The binder covered a largely β-stranded face of an Mss4-like protein from flowering plants (Mesangiospermae), where acidic side chains on the strands and adjoining loops surround a small hydrophobic patch.

The target sequence: MVNYMLYISGELENLTNFQPRGGVDDPDFTYYFKLKCENCGEVTEKETCVSLNETLPLPKKGTTNLIQKCKFCKREGTVTMIPGRGSPLTNDSSETGKYAPLMVFDCRGYEPLDFAFSSGWKAESMEGTKFEDIDLSGGDFAEYDEKGECPVMISNVRAMFKVVDLSKKNL

The starting design, a 64-residue minibinder: QEIREMNLAQLEVKEQELRAELAQLGDSEADRRRARQIKMDLKAVEYLMKKHYEEIYARANGLV

Computed backbone of the complex, before any changes:
């Protein structure tokens, strides 16, 4: 079992607090990414989707968010989400190219890769105007902030999965 | 001339000019920076044109 932190970054013009619409632990936000089987190395053809509110029972006890059988080697693995470790991407962090942690994935039998930005994001302008229906499937977002009398933009969005040790206080 | 000072006819010309320039840009870093600025400028132009069209509609229907 390996814990992966999903980190996100992007270029925020006149925007801050870029995050899922319901916050960093949004139960309805859907994460899209591919899985690499640790037994045979095959990568899934389609992106897998998981969210905090979609759970499955495990044979013994507890729950998971995904149970996935490898189409090639038939081995079964799981992806379980662990909330509580994310933070929004701030304007200051984006200006220095930093990443914000978003969500931890406890992966058993799989390695996650190729996170895809889609819809369901929010951000706010530096003047406090809220943009709560941001779709990044096209790679960017631009709008006009009436209060700030200027345009706002998100572009060059990036993500990475990084192995983390949750027993440490600071990740 | 700053975009916020333009009338509707000027904004319509500006929109056409910005879209034409955007279509000619390549993948160099300088072109990427220019494209970002154009996309931001287009949002300002589009917003101001919308405000002008709303004013025209309101006058034509006796709302102002």
């Amino acid at each position: 079992m390996v814990n992966y932190m999903l980190y996100i970054s992007g270029e925020l013009e006149n925007l801050t607090n870029f995050q899922p619409r319901g916050g960093v632990d949004d139960p309805d936000f859907t994460y899209y990414f591919k899985l690499k089987c640790e037994n045979c190395g095959e990568v899934t053809e389609k992106e897998t989707c998981v969210s905090l509110n979609e759970t499955l029972p495990l044979p013994k006890k507890g729950t998971t968010n995904l149970i996935q059988k490898c189409k090639f080697c038939k081995r079964e693995g799981t992806v379980t989400m662990i909330p509580g470790r994310g933070s929004p991407l701030t304007n200051d962090s984006s200006e220095t190219g930093k990443y914000a942690p978003l969500m931890v994935f406890d992966c058993r039998g799989y390695e996650p890769l190729d996170f895809a930005f889609s819809s369901g994001w929010k951000a706010e302008s530096m003047e406090g105007t809220k943009f709560e229906d941001i779709d990044l499937s096209g790679g960017d977002f631009a709008e006009y902030d009436e209060k700030g009398e200027c345009p706002v933009m998100i572009s060059n969005v990036r993500a990475m999965f990084k192995v983390v040790d949750l027993s440490k206080k600071n990740l | 001339q700053e975009i916020r000072e333009m009338n509707l006819a000027q904004l319509e010309v500006k929109e056409q000019e910005l879209r034409a320039e955007l279509a000619q840009l390549g993948d160099s870093e300088a072109d990427r920076r220019r494209a970002r600025q154009i996309k931001m400028d287009l949002k300002a132009v589009e917003y101001l044109m919308k405000k002008h069209y709303e004013e025209i509609y309101a006058r034509a229907n006796g709302l102002v």

All structures and changes in binding described here came from a computational model, and none was observed experimentally.

The binder met the target with its second helix. At one end, R36 formed salt bridges with the target's E11 and E13, and K39 with its D140, while both leaned on its M153. In the middle, M40 lay against the target's E13, P151 and M153, K43 against its A142 and E143, and A44 against its Y144. At the other end, Y47 rested on the target's Y144 and E146 and hydrogen-bonded to the latter. Every mutation below was made in the binder, on the running best, which at first was this starting design.

R36Q+K43E was predicted to bind far worse. The model could not place the variant reliably, so its contacts were unknown. Glutamine lacks the charge with which R36 had paired with the target's E11 and E13, and the new glutamate would lie near the target's E143. Both changes plausibly made the helix a poorer match for an acidic surface.

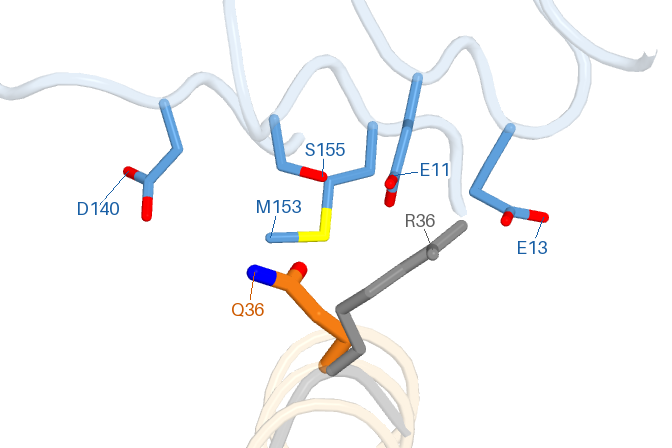
R36Q, with the variant laid onto the earlier design's pose near target E11, E13 and M153, showing the old side chain in gray, the new one in orange and target residues in blue. These views use one predicted model apiece and draw its polar contacts as dashes; a bond that most other predictions lack is treated as absent in the text.

R36N+M40Q+K43G was also expected to reduce affinity sharply, and yielded no dependable pose. It removed the charge at position 36, put a polar amide where methionine had covered the target's P151 and M153, and introduced a glycine, which tends to loosen a helix. Any of these could have contributed.

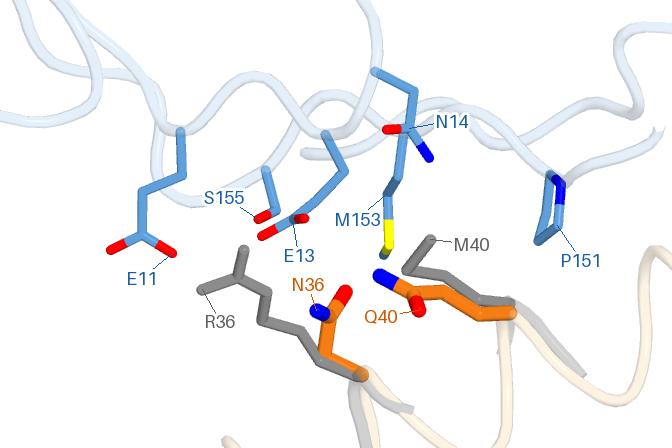
M40Q and R36N, overlaid on the earlier design's pose, with target E11, E13, P151 and M153.

Q16A+K43A+K50R was predicted to bind better and became the running best. Positions 16, in the first helix, and 50, in the second, had no persistent contact with the target before or after, and A43 touched the target's A142 and E143 just as lysine had. The contacts therefore did not explain the gain. Alanine favors a helix and may have fitted with less crowding, but its effect was not isolated.

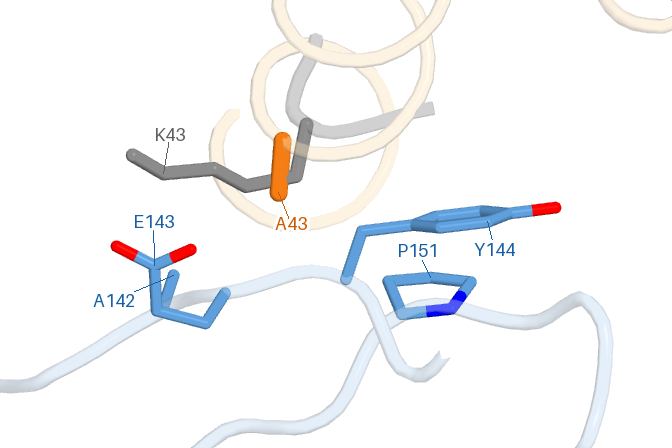
K43A beside target A142, E143, Y144 and P151.

R36Q+A43P was predicted to destabilize the complex severely, and no trustworthy binding mode emerged. Once again the charge facing the target's E11 and E13 was gone. Proline, which cannot donate a backbone hydrogen bond, probably also distorted the helix where it crossed the target's A142 and E143.

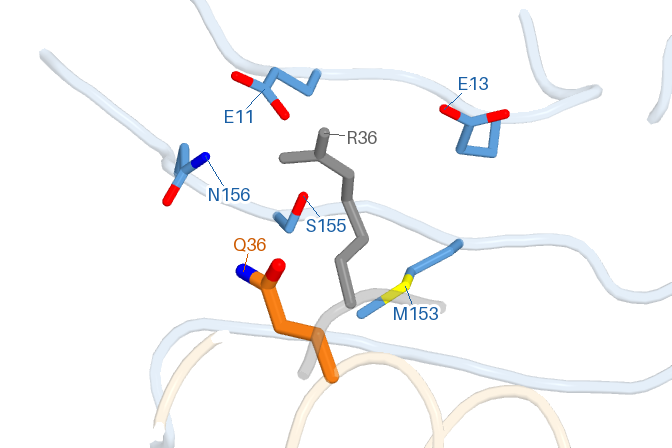
R36Q near target E11, E13, M153 and S155.

With K39R+A43R+H52K, predicted binding was much worse, and the binder's position became uncertain. Arginine could in principle have preserved the salt bridge from position 39 to the target's D140, and H52 had lain outside the interface. That made the bulky arginine at 43 a natural suspect. Adding positive charge was evidently no guarantee of a gain, even on this surface.

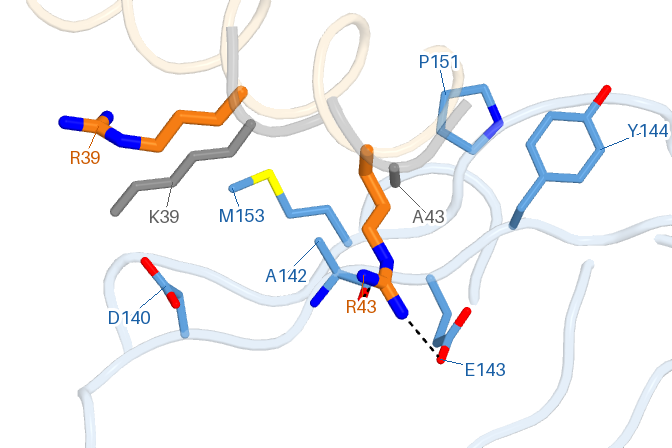
A43R and K39R with target D140, A142, E143 and M153.

K39R+A43R+A44L was likewise expected to cause a large drop in affinity, with no reliable structure to inspect. It repeated the arginine pair and added a leucine where A44 had sat against the target's Y144. Enlarging two neighboring alanines may have held the helix off the strands, although the previous design showed that leucine was not needed for a loss of this size.

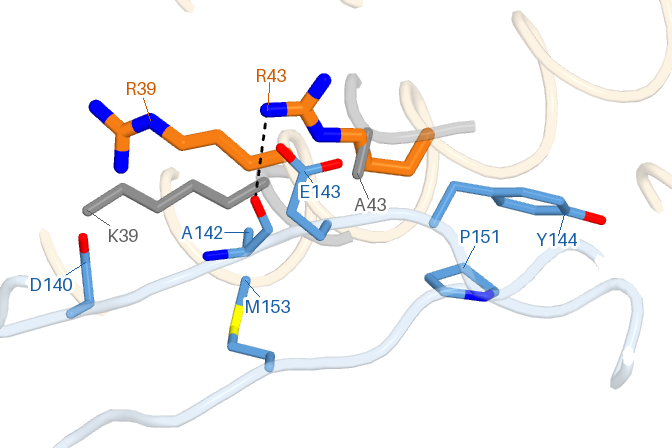
A43R and K39R among target D140, A142, Y144 and P151.

R36E+A44Y+Y47I was predicted to bind much more weakly and could not be docked with confidence. Glutamate at 36 would be repelled by the target's E11 and E13, tyrosine at 44 would need far more room beside the target's Y144, and isoleucine at 47 could not hydrogen-bond to its E146. Their separate costs could not be told apart.

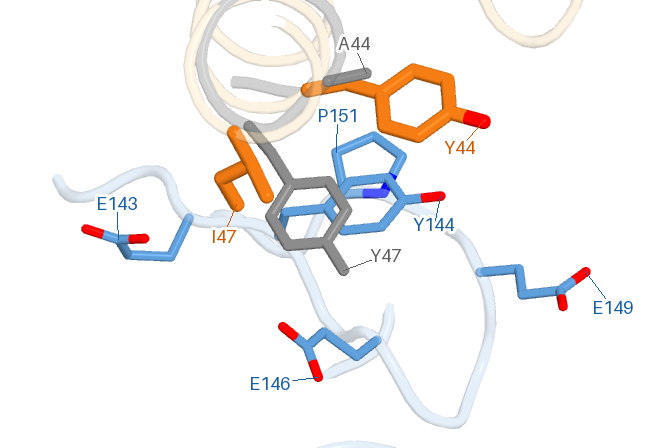
Y47I and A44Y, superimposed on the earlier design's pose, near target Y144, E146 and P151.

M40Q+A43V was expected to reduce affinity. Q40 kept methionine's neighbors, the target's E13, P151 and M153, but offered a polar group to a mostly nonpolar patch. V43 reached beyond alanine's contacts to the target's Y144 and P151, while K39 lost touch with the target's M153. The wider reach may have come at the price of a less snug helix, and valine is also a poorer helix former than alanine.

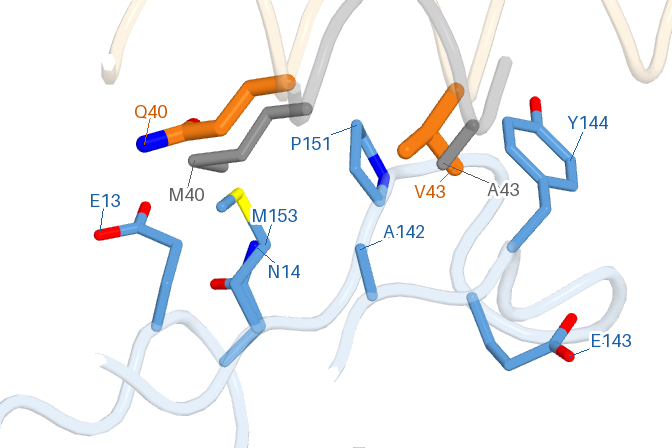
A43V and M40Q with target E13, A142, Y144, P151 and M153.

For A16Q+A23E+A43K, the model predicted worse binding. Positions 16 and 23 stayed clear of the target, and the restored K43 lay against the target's A142 and E143 without forming a salt bridge, so the contacts offered no explanation. Undoing two of the earlier mutations while keeping R50 was consistent with a preference for alanine at 43, though either change in the first helix might also have mattered.

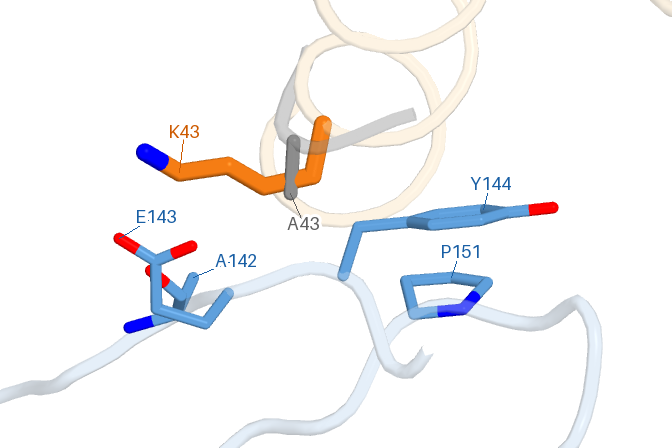
A43K next to target A142, E143, Y144 and P151.

A43L+Y47W was predicted to destabilize the complex. Tryptophan preserved the contacts with the target's Y144 and E146, including a hydrogen bond to E146. Leucine kept the target's A142 but exchanged its E143 for its P151. That shift suggested that a larger side chain sat differently at 43, although the bigger ring at 47 could have carried a cost of its own.

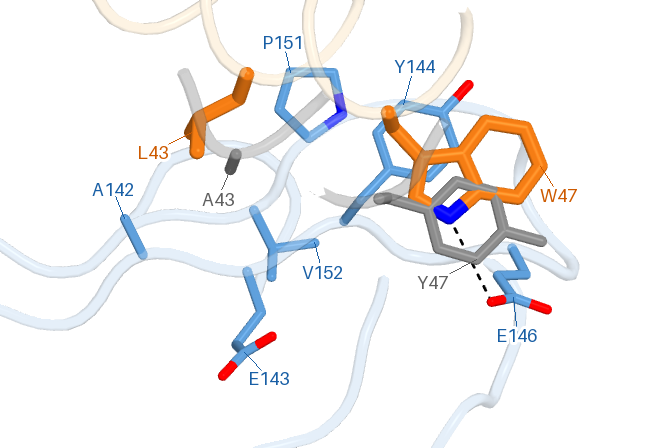
A43L and Y47W alongside target A142, Y144, E146 and P151.

K39M+M40F+A43I was predicted to bind worse as well. M39 could not pair with the target's D140 and left the interface altogether. F40 kept the target's E13 and P151, but both it and R36 lost contact with the target's M153. I43 gave up the target's E143 to reach its P151 and M153, and A44 also picked up P151. The rearranged hydrophobic packing apparently did not make up for what was lost, including the salt bridge.

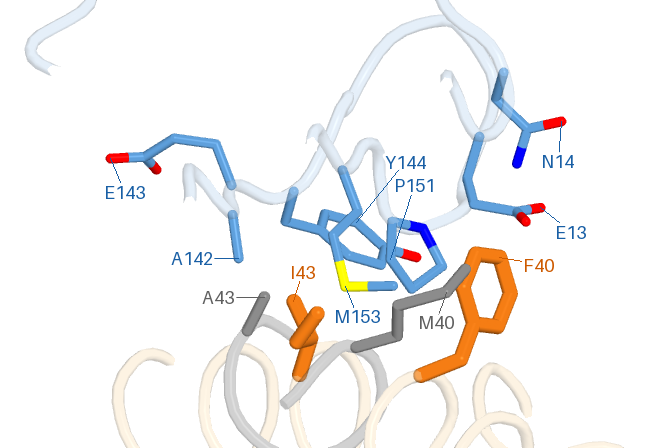
A43I and M40F with target E13, A142, P151 and M153.

L22E+K39R was expected to lower affinity. R39 retained the salt bridge to the target's D140 and the contact with its M153, losing only some packing against D140, and position 22 touched the target in neither form. So small a change hardly accounted for the result. Replacing a first-helix leucine with glutamate may have disturbed the binder's own packing, so the loss could not be assigned to arginine.

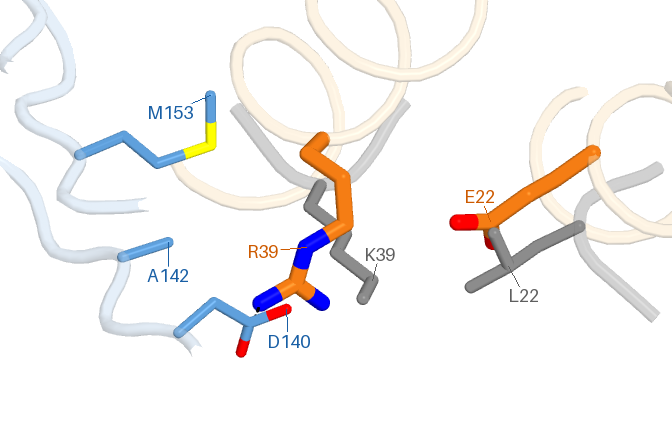
K39R and L22E, with target D140, A142 and M153.

M40L+A44T was predicted to stabilize the complex and took over as the running best. L40 covered the target's E13, P151 and M153 as methionine had, and T44 remained against the target's Y144. Leucine is similar to methionine in size but less flexible, and threonine is only modestly larger than alanine, so a closer fit was a plausible reason, with neither mutation isolated. The gain came although R36 lost its salt bridge to the target's E13. In this running best, R50 was also found paired with the target's E143.

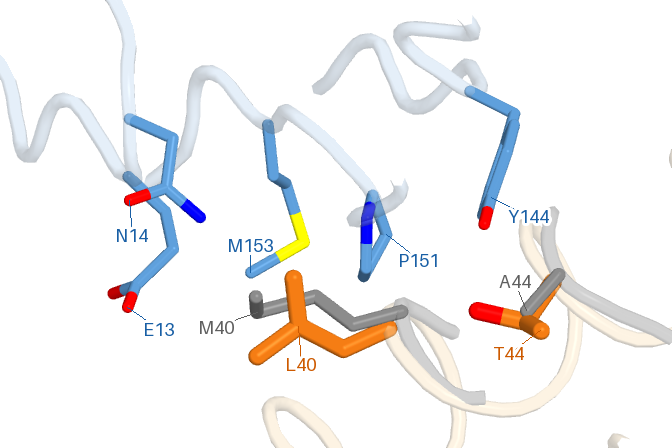
M40L and A44T against target E13, Y144, P151 and M153.

R36I+Y47V+R50I was predicted to bind far worse, and the model found no convincing placement for it. These side chains could not form the salt bridges from 36 and 50 to the target's E11 and E143, or the hydrogen bond from 47 to its E146. The helix had thus probably lost polar anchors at both ends of its footprint.

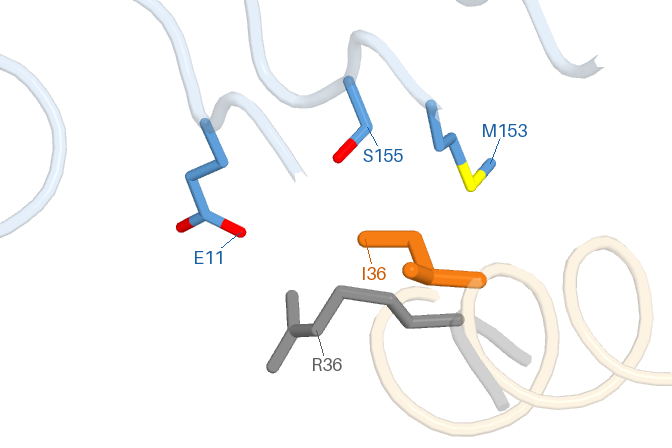
R36I near target E11, M153 and S155.

A43I+T44W was expected to reduce affinity greatly. I43 added contacts with the target's Y144 and P151, W44 stayed on Y144, and R36 regained its salt bridge to the target's E13. However, R36 came away from the target's M153, K39 lost its salt bridge to the target's D140, and R50 lost its own to the target's E143. Bulk in the middle of the helix seemed to have shifted it enough to break interactions on either side.

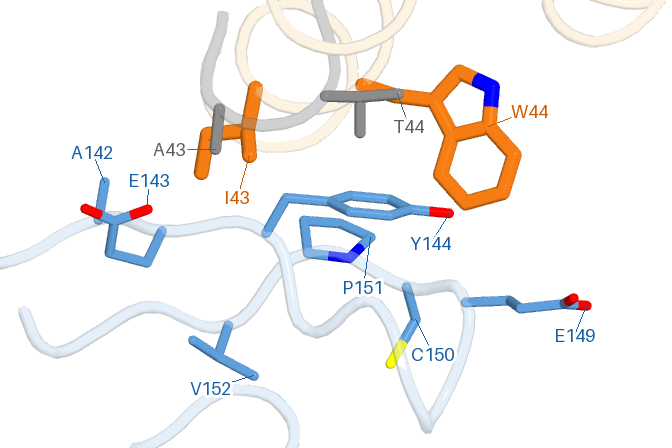
A43I and T44W among target A142, E143, Y144 and P151.

R4K+R36K+N61H was expected to enhance affinity, and it became the running best. K36 gave up arginine's contact with the target's M153 but lay against its E13 and formed salt bridges with both E11 and E13. K4, in a loop near the binder's N-terminus, made a hydrogen bond to the backbone of the target's E149, where R4 had made no lasting contact. Position 61 stayed outside the interface. Either lysine, or both, could have supplied the gain.

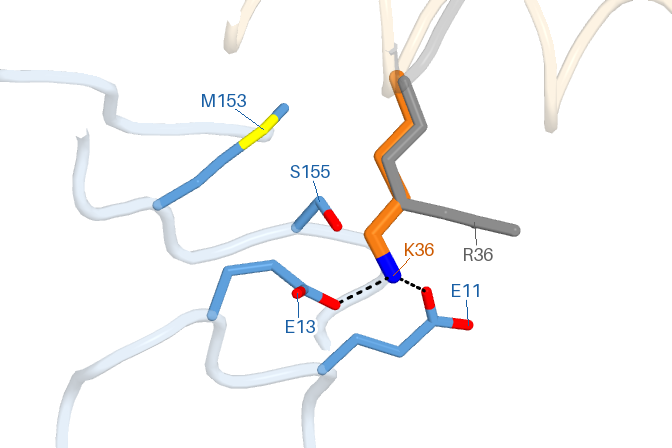
R36K with target E11, E13, M153 and S155.

K36H+Y47F+R50K was predicted to bind worse. Histidine, shorter than lysine and mostly uncharged at neutral pH, lost the salt bridges to the target's E11 and E13 and touched only its M153. F47 still rested on the target's Y144 and E146 but lacked the hydroxyl for the hydrogen bond. K50, though positive, did not hold the salt bridge to the target's E143. The combined loss of polar contacts probably explained the decline.

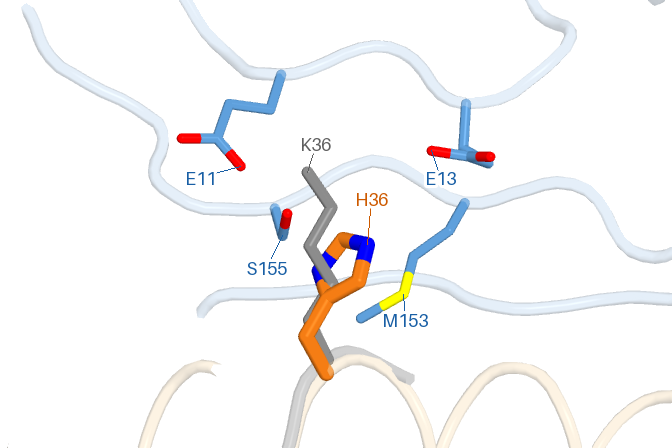
K36H beside target E11, E13, M153 and S155.

The best design overall was the one produced by R4K+R36K+N61H, which also carried Q16A+K43A+K50R and M40L+A44T. It had a confidently modelled interface and was predicted to bind far better than the starting design.

Its sequence: QEIKEMNLAQLEVKEAELRAELAQLGDSEADRRRAKQIKLDLATVEYLMRKHYEEIYARAHGLV

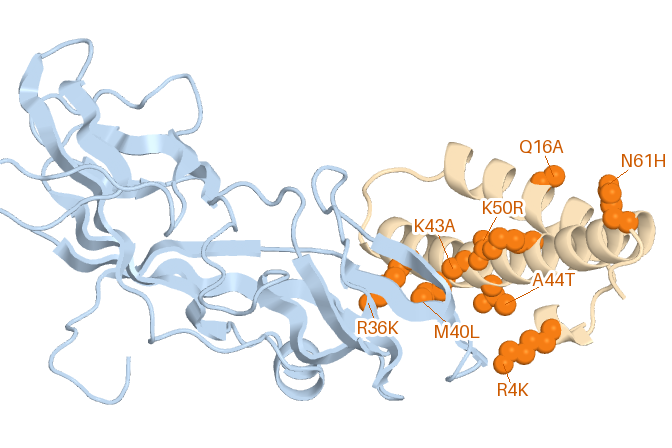
The whole final complex, with the target in pale blue, the binder in pale orange and the side chains that differ from the start as orange spheres.

Although the mutations were always tested in groups, the predictions favored a consistent pattern: a helix with a compact center and well-placed positive charges on either side. Binder position 36 was best served by lysine or arginine facing the target's E11 and E13, and every design without one fared worse. Lysine at 39 paired with the target's D140, arginine at 50 with its E143, and lysine at 4 could reach the backbone of its E149. Position 47 suited tyrosine, which both lay against the target's Y144 and hydrogen-bonded to its E146.

In the center, the predictions favored a medium-sized hydrophobic residue such as leucine at 40, over the target's P151 and M153, with alanine at 43 and a small residue such as threonine at 44. They argued against neutral or acidic replacements for the charged anchors, a polar or aromatic residue at 40, glycine or proline within the binding helix, and extra bulk at 43 or 44, even where it touched more of the target.